Client: The target is putative vertebrate spectrin repeat nuclear envelope 1 (SYNE1): MESAASANLDDLQRSWETLKNVISEKQKSLYEALERQQHYQETLQSVSTKMESIETALNEGLEPSKSPESQMAAHQALMDEILMLQDEISALQACFSEELQLDEDSLEADAGDQLALQSTLTVLGERMATIHMKASGKRQLLEVSRNYSMQRNEDG

The starting binder is: MSRRRRRSISELKRLLREDIEEQIRAIERILRLLDKDEEYARELLREVGDPGSEEARRLRRLIERIRRFRADLRREYREYERRLRRL

This is the structural model for those sequences.
């Protein structure tokens, strides 16, 4: 009777330890996946917010009442921000490229999610190329404005 | 066909919550079994006529093992409850 009860307790303890080990590995994998997804979402949100701010600033027209030097300085700061954002996007694209490689064996099951990820990366790249083009164009306009202002001051 | 899918934050939290809740229920079930096992062991101990006998000593050791396992499970239970609140 005591021997049977002791054996039953041994079995129960062994079963619990086995279950705990299995659950621990599953939970570790889920926590790691959760942390990765949270980081991706935070990074995408940060990039999106910065892009919108830059795009808004680039779409603003020149202000004739402000000095060309002041507007050029503000634009240079914006161009520096654009370069920093490019670095962020390049790092994000590298992380997604590694993630896509790891998910290759489940591609069909995750087709919608993988397509959304690839589309997001493509859109970011296209928006960044447009941002660079607009920034270069606006800098050229500001250079013309500065040169005209310098010439008028020398005549006056 | 095995599926490895990228899951949303909400789905990952749901899966974690479900898994933790299943573990909590498993602990609760084991705790009930341990209560029954201890009661039975104490009943057997009362039926032994010689408190110094080897059988009585083995039963007391068994009861102590049950109590230690219960204490371990209660610690695990509190840890899982904390994880559930953080989710």
């Amino acid at each position: 009777m005591e021997s049977a009860a002791s054996a039953n307790l041994d079995d129960l303890q062994r079963s619990w330890e086995t279950l705990k080990n299995v659950i621990s590995e599953k939970q570790k994998s889920l926590y790691e996946a959760l942390e990765r997804q949270q980081h991706y979402q935070e990074t995408l949100q940060s990039v999106s917010t910065k892009m919108e701010s830059i795009e808004t600033a680039l779409n603003e027209g020149l202000e004739p009442s402000k000095s060309p030097e002041s507007q050029m300085a503000a634009h240079q700061a914006l161009m520096d921000e654009i370069l920093m954002l490019q670095d962020e996007i390049s790092a994000l694209q590298a992380c997604f490229s590694e993630e896509l490689q790891l998910d290759e064996d489940s591609l069909e099951a995750d087709a919608g999610d993988q397509l959304a990820l690839q589309s997001t990366l493509t859109v970011l790249g296209e928006r960044m190329a447009t941002i660079h083009m607009k920034a270069s164009g606006k800098r050229q306009l500001l250079e013309v404005s500065r040169n005209y202002s310098m010439q008028r001051n020398e005549d006056g | 066909m095995s599926r490895r899918r990228r899951r949303s934050i909400s789905e990952l939290k749901r899966l974690l919550r479900e898994d933790i809740e299943e573990q909590i229920r498993a602990i609760e079930r084991i705790l009930r079994l341990l209560d029954k096992d201890e009661e039975y062991a104490r009943e057997l101990l009362r039926e032994v006529g010689d408190p110094g006998s080897e059988e009585a000593r083995r039963l007391r050791r068994l009861i102590e093992r049950i109590r230690r396992f219960r204490a371990d499970l209660r610690r695990e239970y509190r840890e899982y409850e904390r994880r559930l609140r953080r989710l």

Consultant: Every structure and binding outcome here is a prediction from modeled complexes, not a measurement.

Client: What does R to F at binder position 7 do?

Consultant: The design ranks about the same, so the start stands. Both side chains only graze target Q37 from this loop position, and the ring finds nothing to rest against.

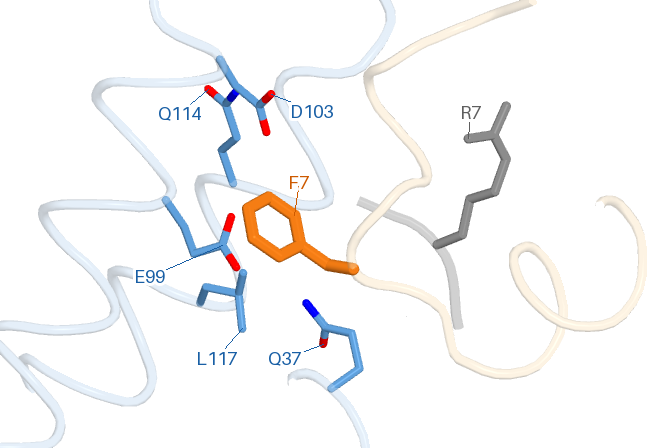
R to F at position 7 near target Q37 and E99, with the old side chain gray, the new one orange and target residues blue. Only one of the repeated predictions is pictured each time, with dashes for its possible hydrogen bonds; a bond that most other predictions lack is treated as absent in the text.

Client: How about R to L at position 58 with F to W at position 69?

Consultant: Predicted affinity is essentially unchanged, and neither is kept. Binder L58 still touches target E2 but cannot form the salt bridge. In the same helix, the larger W69 adds target L9 to its contacts with L12, Q13 and W16. Gain and loss may cancel.

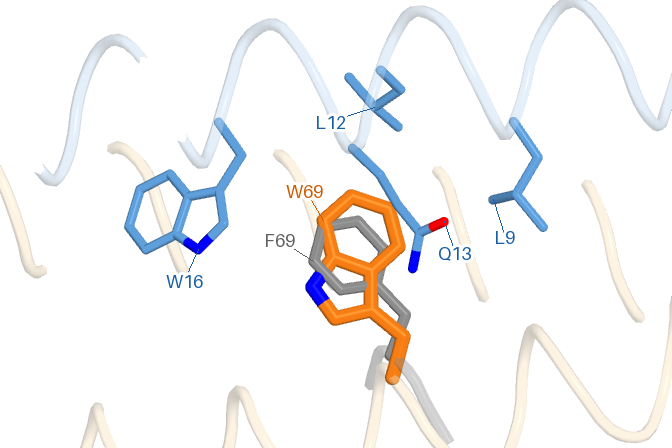
F to W at position 69, beside target L9, L12, Q13 and W16.

Client: And R to H at position 5 with D to N at position 37?

Consultant: The ranking holds level, so both are dropped. Binder H5 gives up a faint loop contact. N37, in the first helix, gains a hydrogen bond to the backbone of target A5, while binder R65 loses one to target S6.

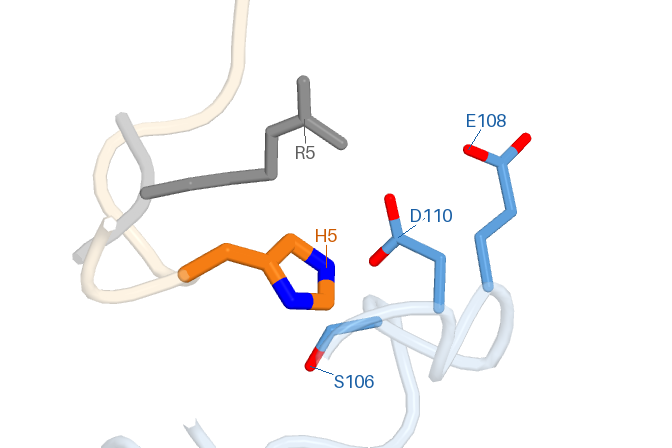
R to H at position 5 near target S106, E108 and D110, with the old binder overlaid on the new pose.

Client: Next is R to N at position 5, I to H at position 9 and D to E at position 19.

Consultant: That ranks worse and is discarded. Binder I9 lies against target L34, Q37, Q38 and Q41, whereas the more polar H9 holds only L34. This is the likeliest cause, since binder N5 remains marginal and E19 preserves the salt bridge to target K26.

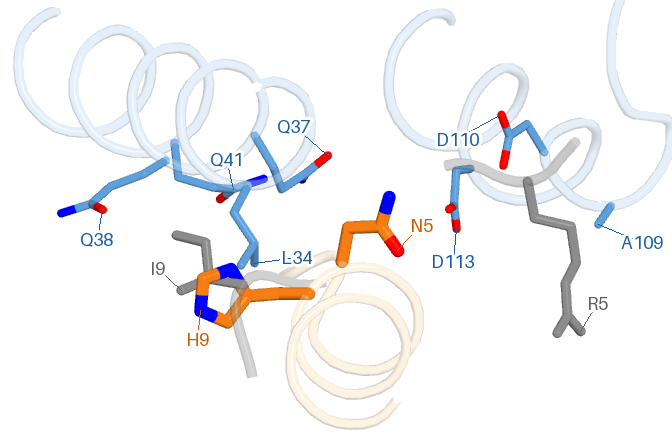
I to H at position 9 and R to N at position 5, with target L34, Q37, Q38 and Q41.

Client: What about R to T at position 7?

Consultant: Predicted affinity hardly moves, and the start remains the best design so far. Binder T7 makes no lasting target contact, but the arginine it replaces barely made one.

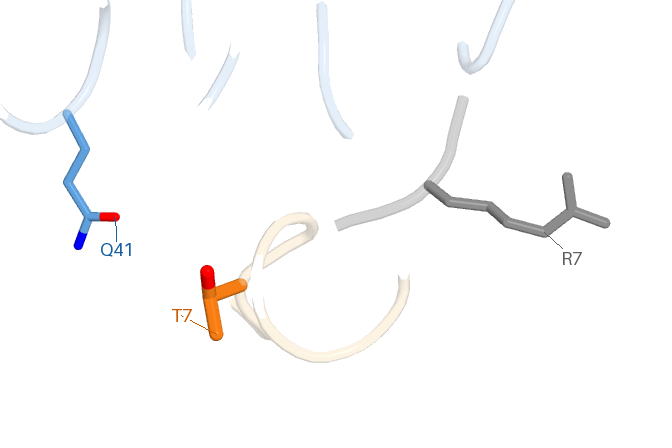
R to T at position 7 near target Q41, with the old binder overlaid on the new pose.

Client: Then L to A at position 16 with R to H at position 58?

Consultant: The design ranks far worse and is set aside. No reliable bound arrangement emerges, so new contacts cannot be read. Binder L16 normally nestles against target Q27, L30 and Y31. I suspect alanine is too small for that spot, because losing R58's salt bridge was tolerated earlier.

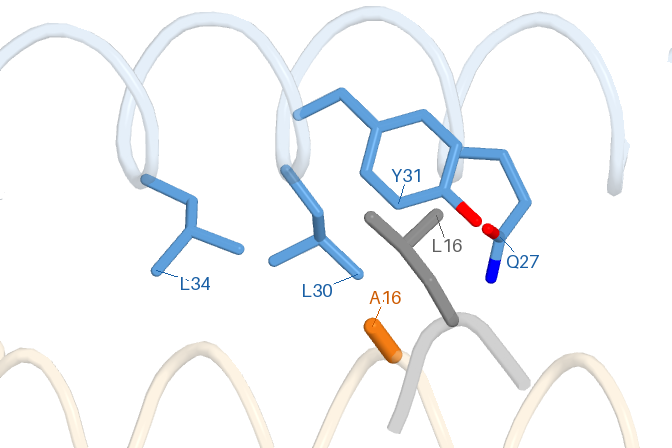
L to A at position 16, with target Q27, L30, Y31 and L34.

Client: How do M to D at position 1, D to I at position 19 and L to Y at position 73 fare?

Consultant: Predicted affinity decreases, so none is kept. Binder I19 touches target K26 and Q27 but offers neither a salt bridge nor a hydrogen bond. Y73 stays on target W16, and position 1 stays free. Binder L16 and F69 also lose contact with target Q27 and L12 respectively, so the cause is unclear.

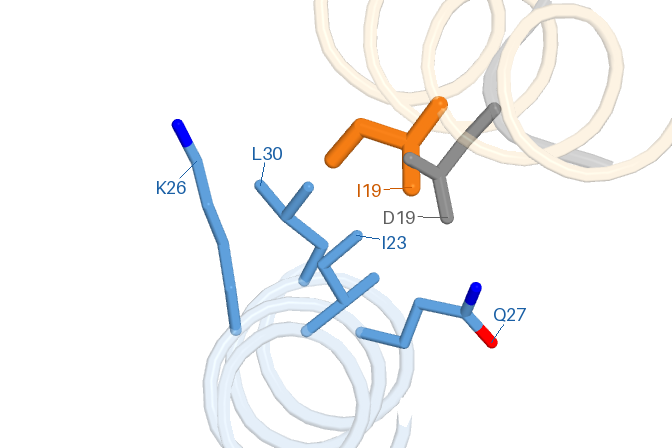
D to I at position 19, among target I23, K26, Q27 and L30.

Client: What happens with R to Y at position 4 and R to G at position 6?

Consultant: This ranks better and becomes the best design so far. Binder R4 only brushed target D105 and D110, but Y4 settles against S29 and L30. G6 trades the arginine's salt bridge with target E99 for a backbone hydrogen bond to it. Glycine's flexibility may help the loop seat the ring, though the substitutions are not tested separately.

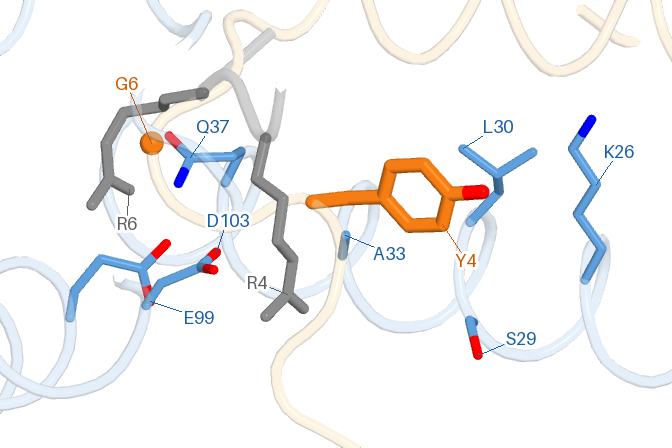
R to G at position 6 and R to Y at position 4, with target S29, L30 and E99.

Client: On that design, what of I to N at position 9 and L to V at position 12?

Consultant: Predicted affinity decreases sharply, and both are rejected. The polar binder N9 scarcely reaches target L34 and Q37, where isoleucine sat snugly. The shorter V12 keeps target A33 and L34 but exchanges Q37 for L30. Both rounds altering I9 fare worse, suggesting a need for hydrophobic bulk, although neither isolates it.

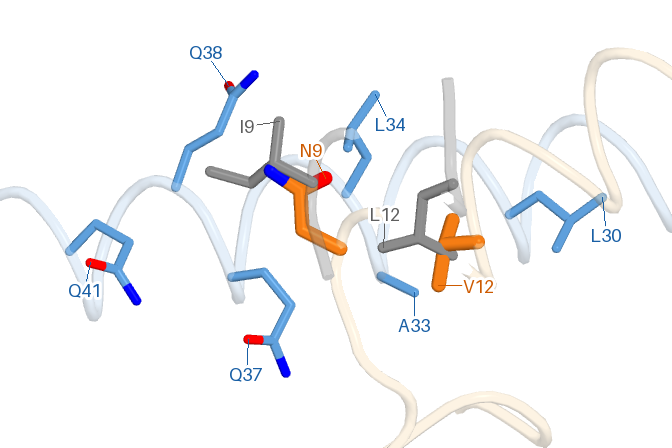
L to V at position 12 and I to N at position 9, with target L30, A33, L34 and Q37.

Client: And K to R at position 13 with L to I at position 33?

Consultant: There is no real change in rank, and neither carries forward. These conservative swaps preserve their contacts, binder R13 with target L34 and binder I33 with target L12.

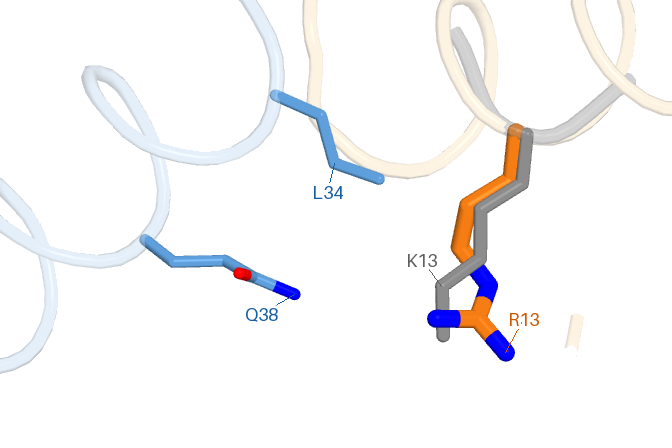
K to R at position 13, beside target L34 and Q38.

Client: What about D to L at position 37, R to K at position 58 and E to Y at position 76?

Consultant: The design ranks about level, so these are left behind. Binder L37 gains contact with target A5, N8 and L9. However, K58 loses the salt bridge to target E2, and Y76 replaces the one to target K20 with a hydrogen bond. The added packing may just offset the lost charge pairs.

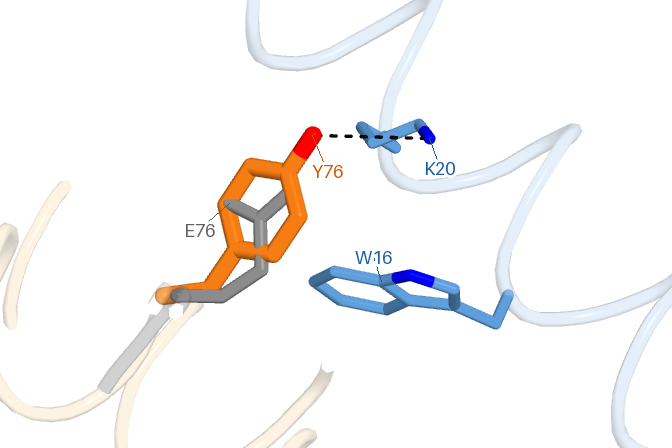
E to Y at position 76, beside target W16 and K20.

Client: What does R to F at position 7 do now?

Consultant: Predicted affinity increases, giving a new best design so far. Binder R7 touched target E108, while F7 lies across L107, E108 and A109. Binder R3 gains a backbone-to-backbone hydrogen bond with target L107, and S8 a hydrogen bond with target D113. This same substitution was neutral in the starting design, so Y4 and G6 have probably brought the ring within reach of the target's loop.

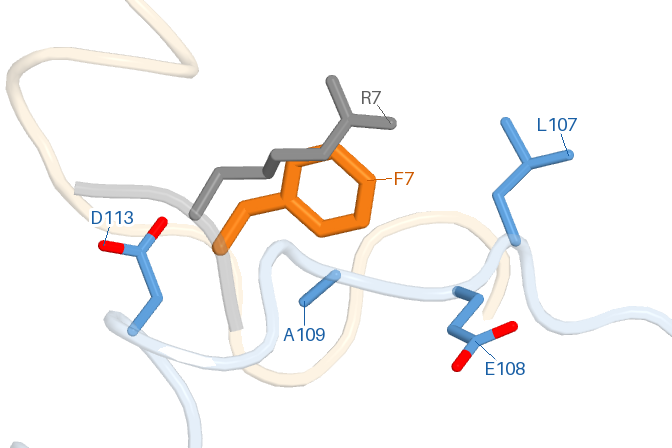
R to F at position 7, with target L107, E108, A109 and D113.

Client: Next is R to K at position 5, D to T at position 19 and L to I at position 59.

Consultant: The design ranks better, and all three carry forward. Binder K5 swaps a salt bridge with target E98 for a hydrogen bond to its backbone, keeping the one to Q101. T19 loses the salt bridge to target K26 but hydrogen-bonds to Q27, as binder Q23 now does. I59 still touches target E2. Threonine's hydroxyl may supply what isoleucine lacked at 19, but the credit cannot be divided.

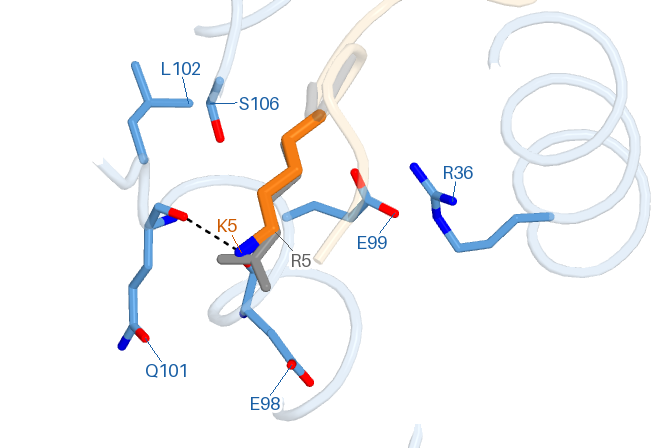
R to K at position 5, with target E98, E99 and Q101.

Client: How does L to I at position 31 fare?

Consultant: Predicted affinity stays about the same, and leucine is retained. Neither side chain at this binder position makes steady contact with the target.

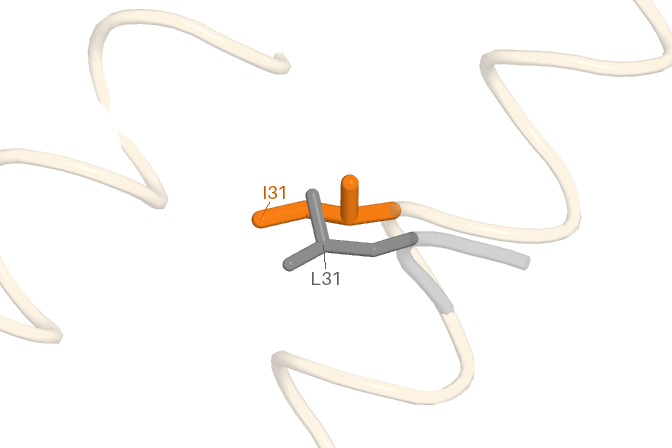
L to I at position 31, with no target residue close enough to draw.

Client: And F to E at position 7 with L to T at position 34?

Consultant: That ranks worse, so both are dropped. Binder E7 leaves the target's L107 to A109 stretch, and binder R3, Y4 and K5 lose contacts with the target loop too. Without the ring, and with a negative charge near an acidic loop, the segment plausibly lets go. Binder T34 may contribute, as it only skims target L12, which leucine met fully.

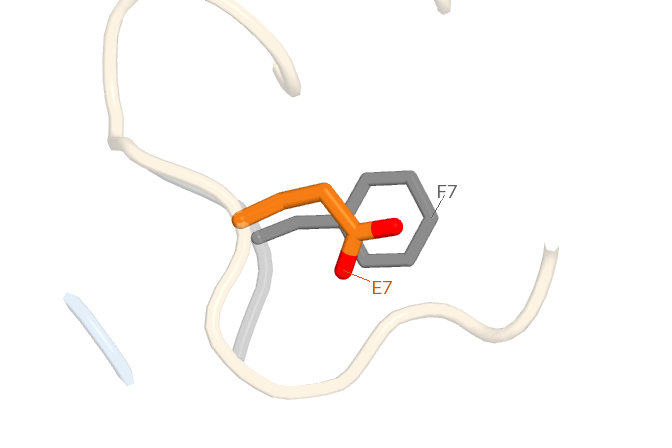
F to E at position 7, with the old binder overlaid on the new pose and no target residue close enough to draw.

Client: Which design is best overall?

Consultant: The one carrying Y4, K5, G6, F7, T19 and I59. It ranks far better than the start, and its interface is predicted with confidence: MSRYKGFSISELKRLLRETIEEQIRAIERILRLLDKDEEYARELLREVGDPGSEEARRIRRLIERIRRFRADLRREYREYERRLRRL

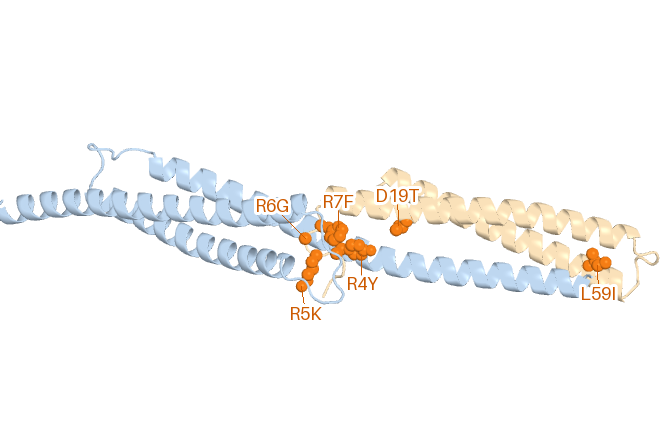
The final complex, with the target pale blue, the binder pale orange and side chains that differ from the start as orange spheres.

Client: So what does this target want from a binder?

Consultant: The predictions favor hydrophobic side chains along its helical face. Binder I9, L12, L15 and L16 cover the patch around target L30 and L34, while binder I27, I30, L34, F69 and L73 gather around target L12 and W16. Between these patches, a small polar residue at binder position 19 appears to suit target Q27.

In the binder's N-terminal loop, they favor aromatic rings at 4 and 7 together with glycine at 6, meeting target S29, L30 and L107 to A109, supported by backbone hydrogen bonds. Salt bridges from binder positions 58 and 76 appear negotiable.

They argue against polar residues at binder position 9, a small one at 16, and an acid in place of the seated ring at 7, though each of those warnings comes from substitutions made in combination.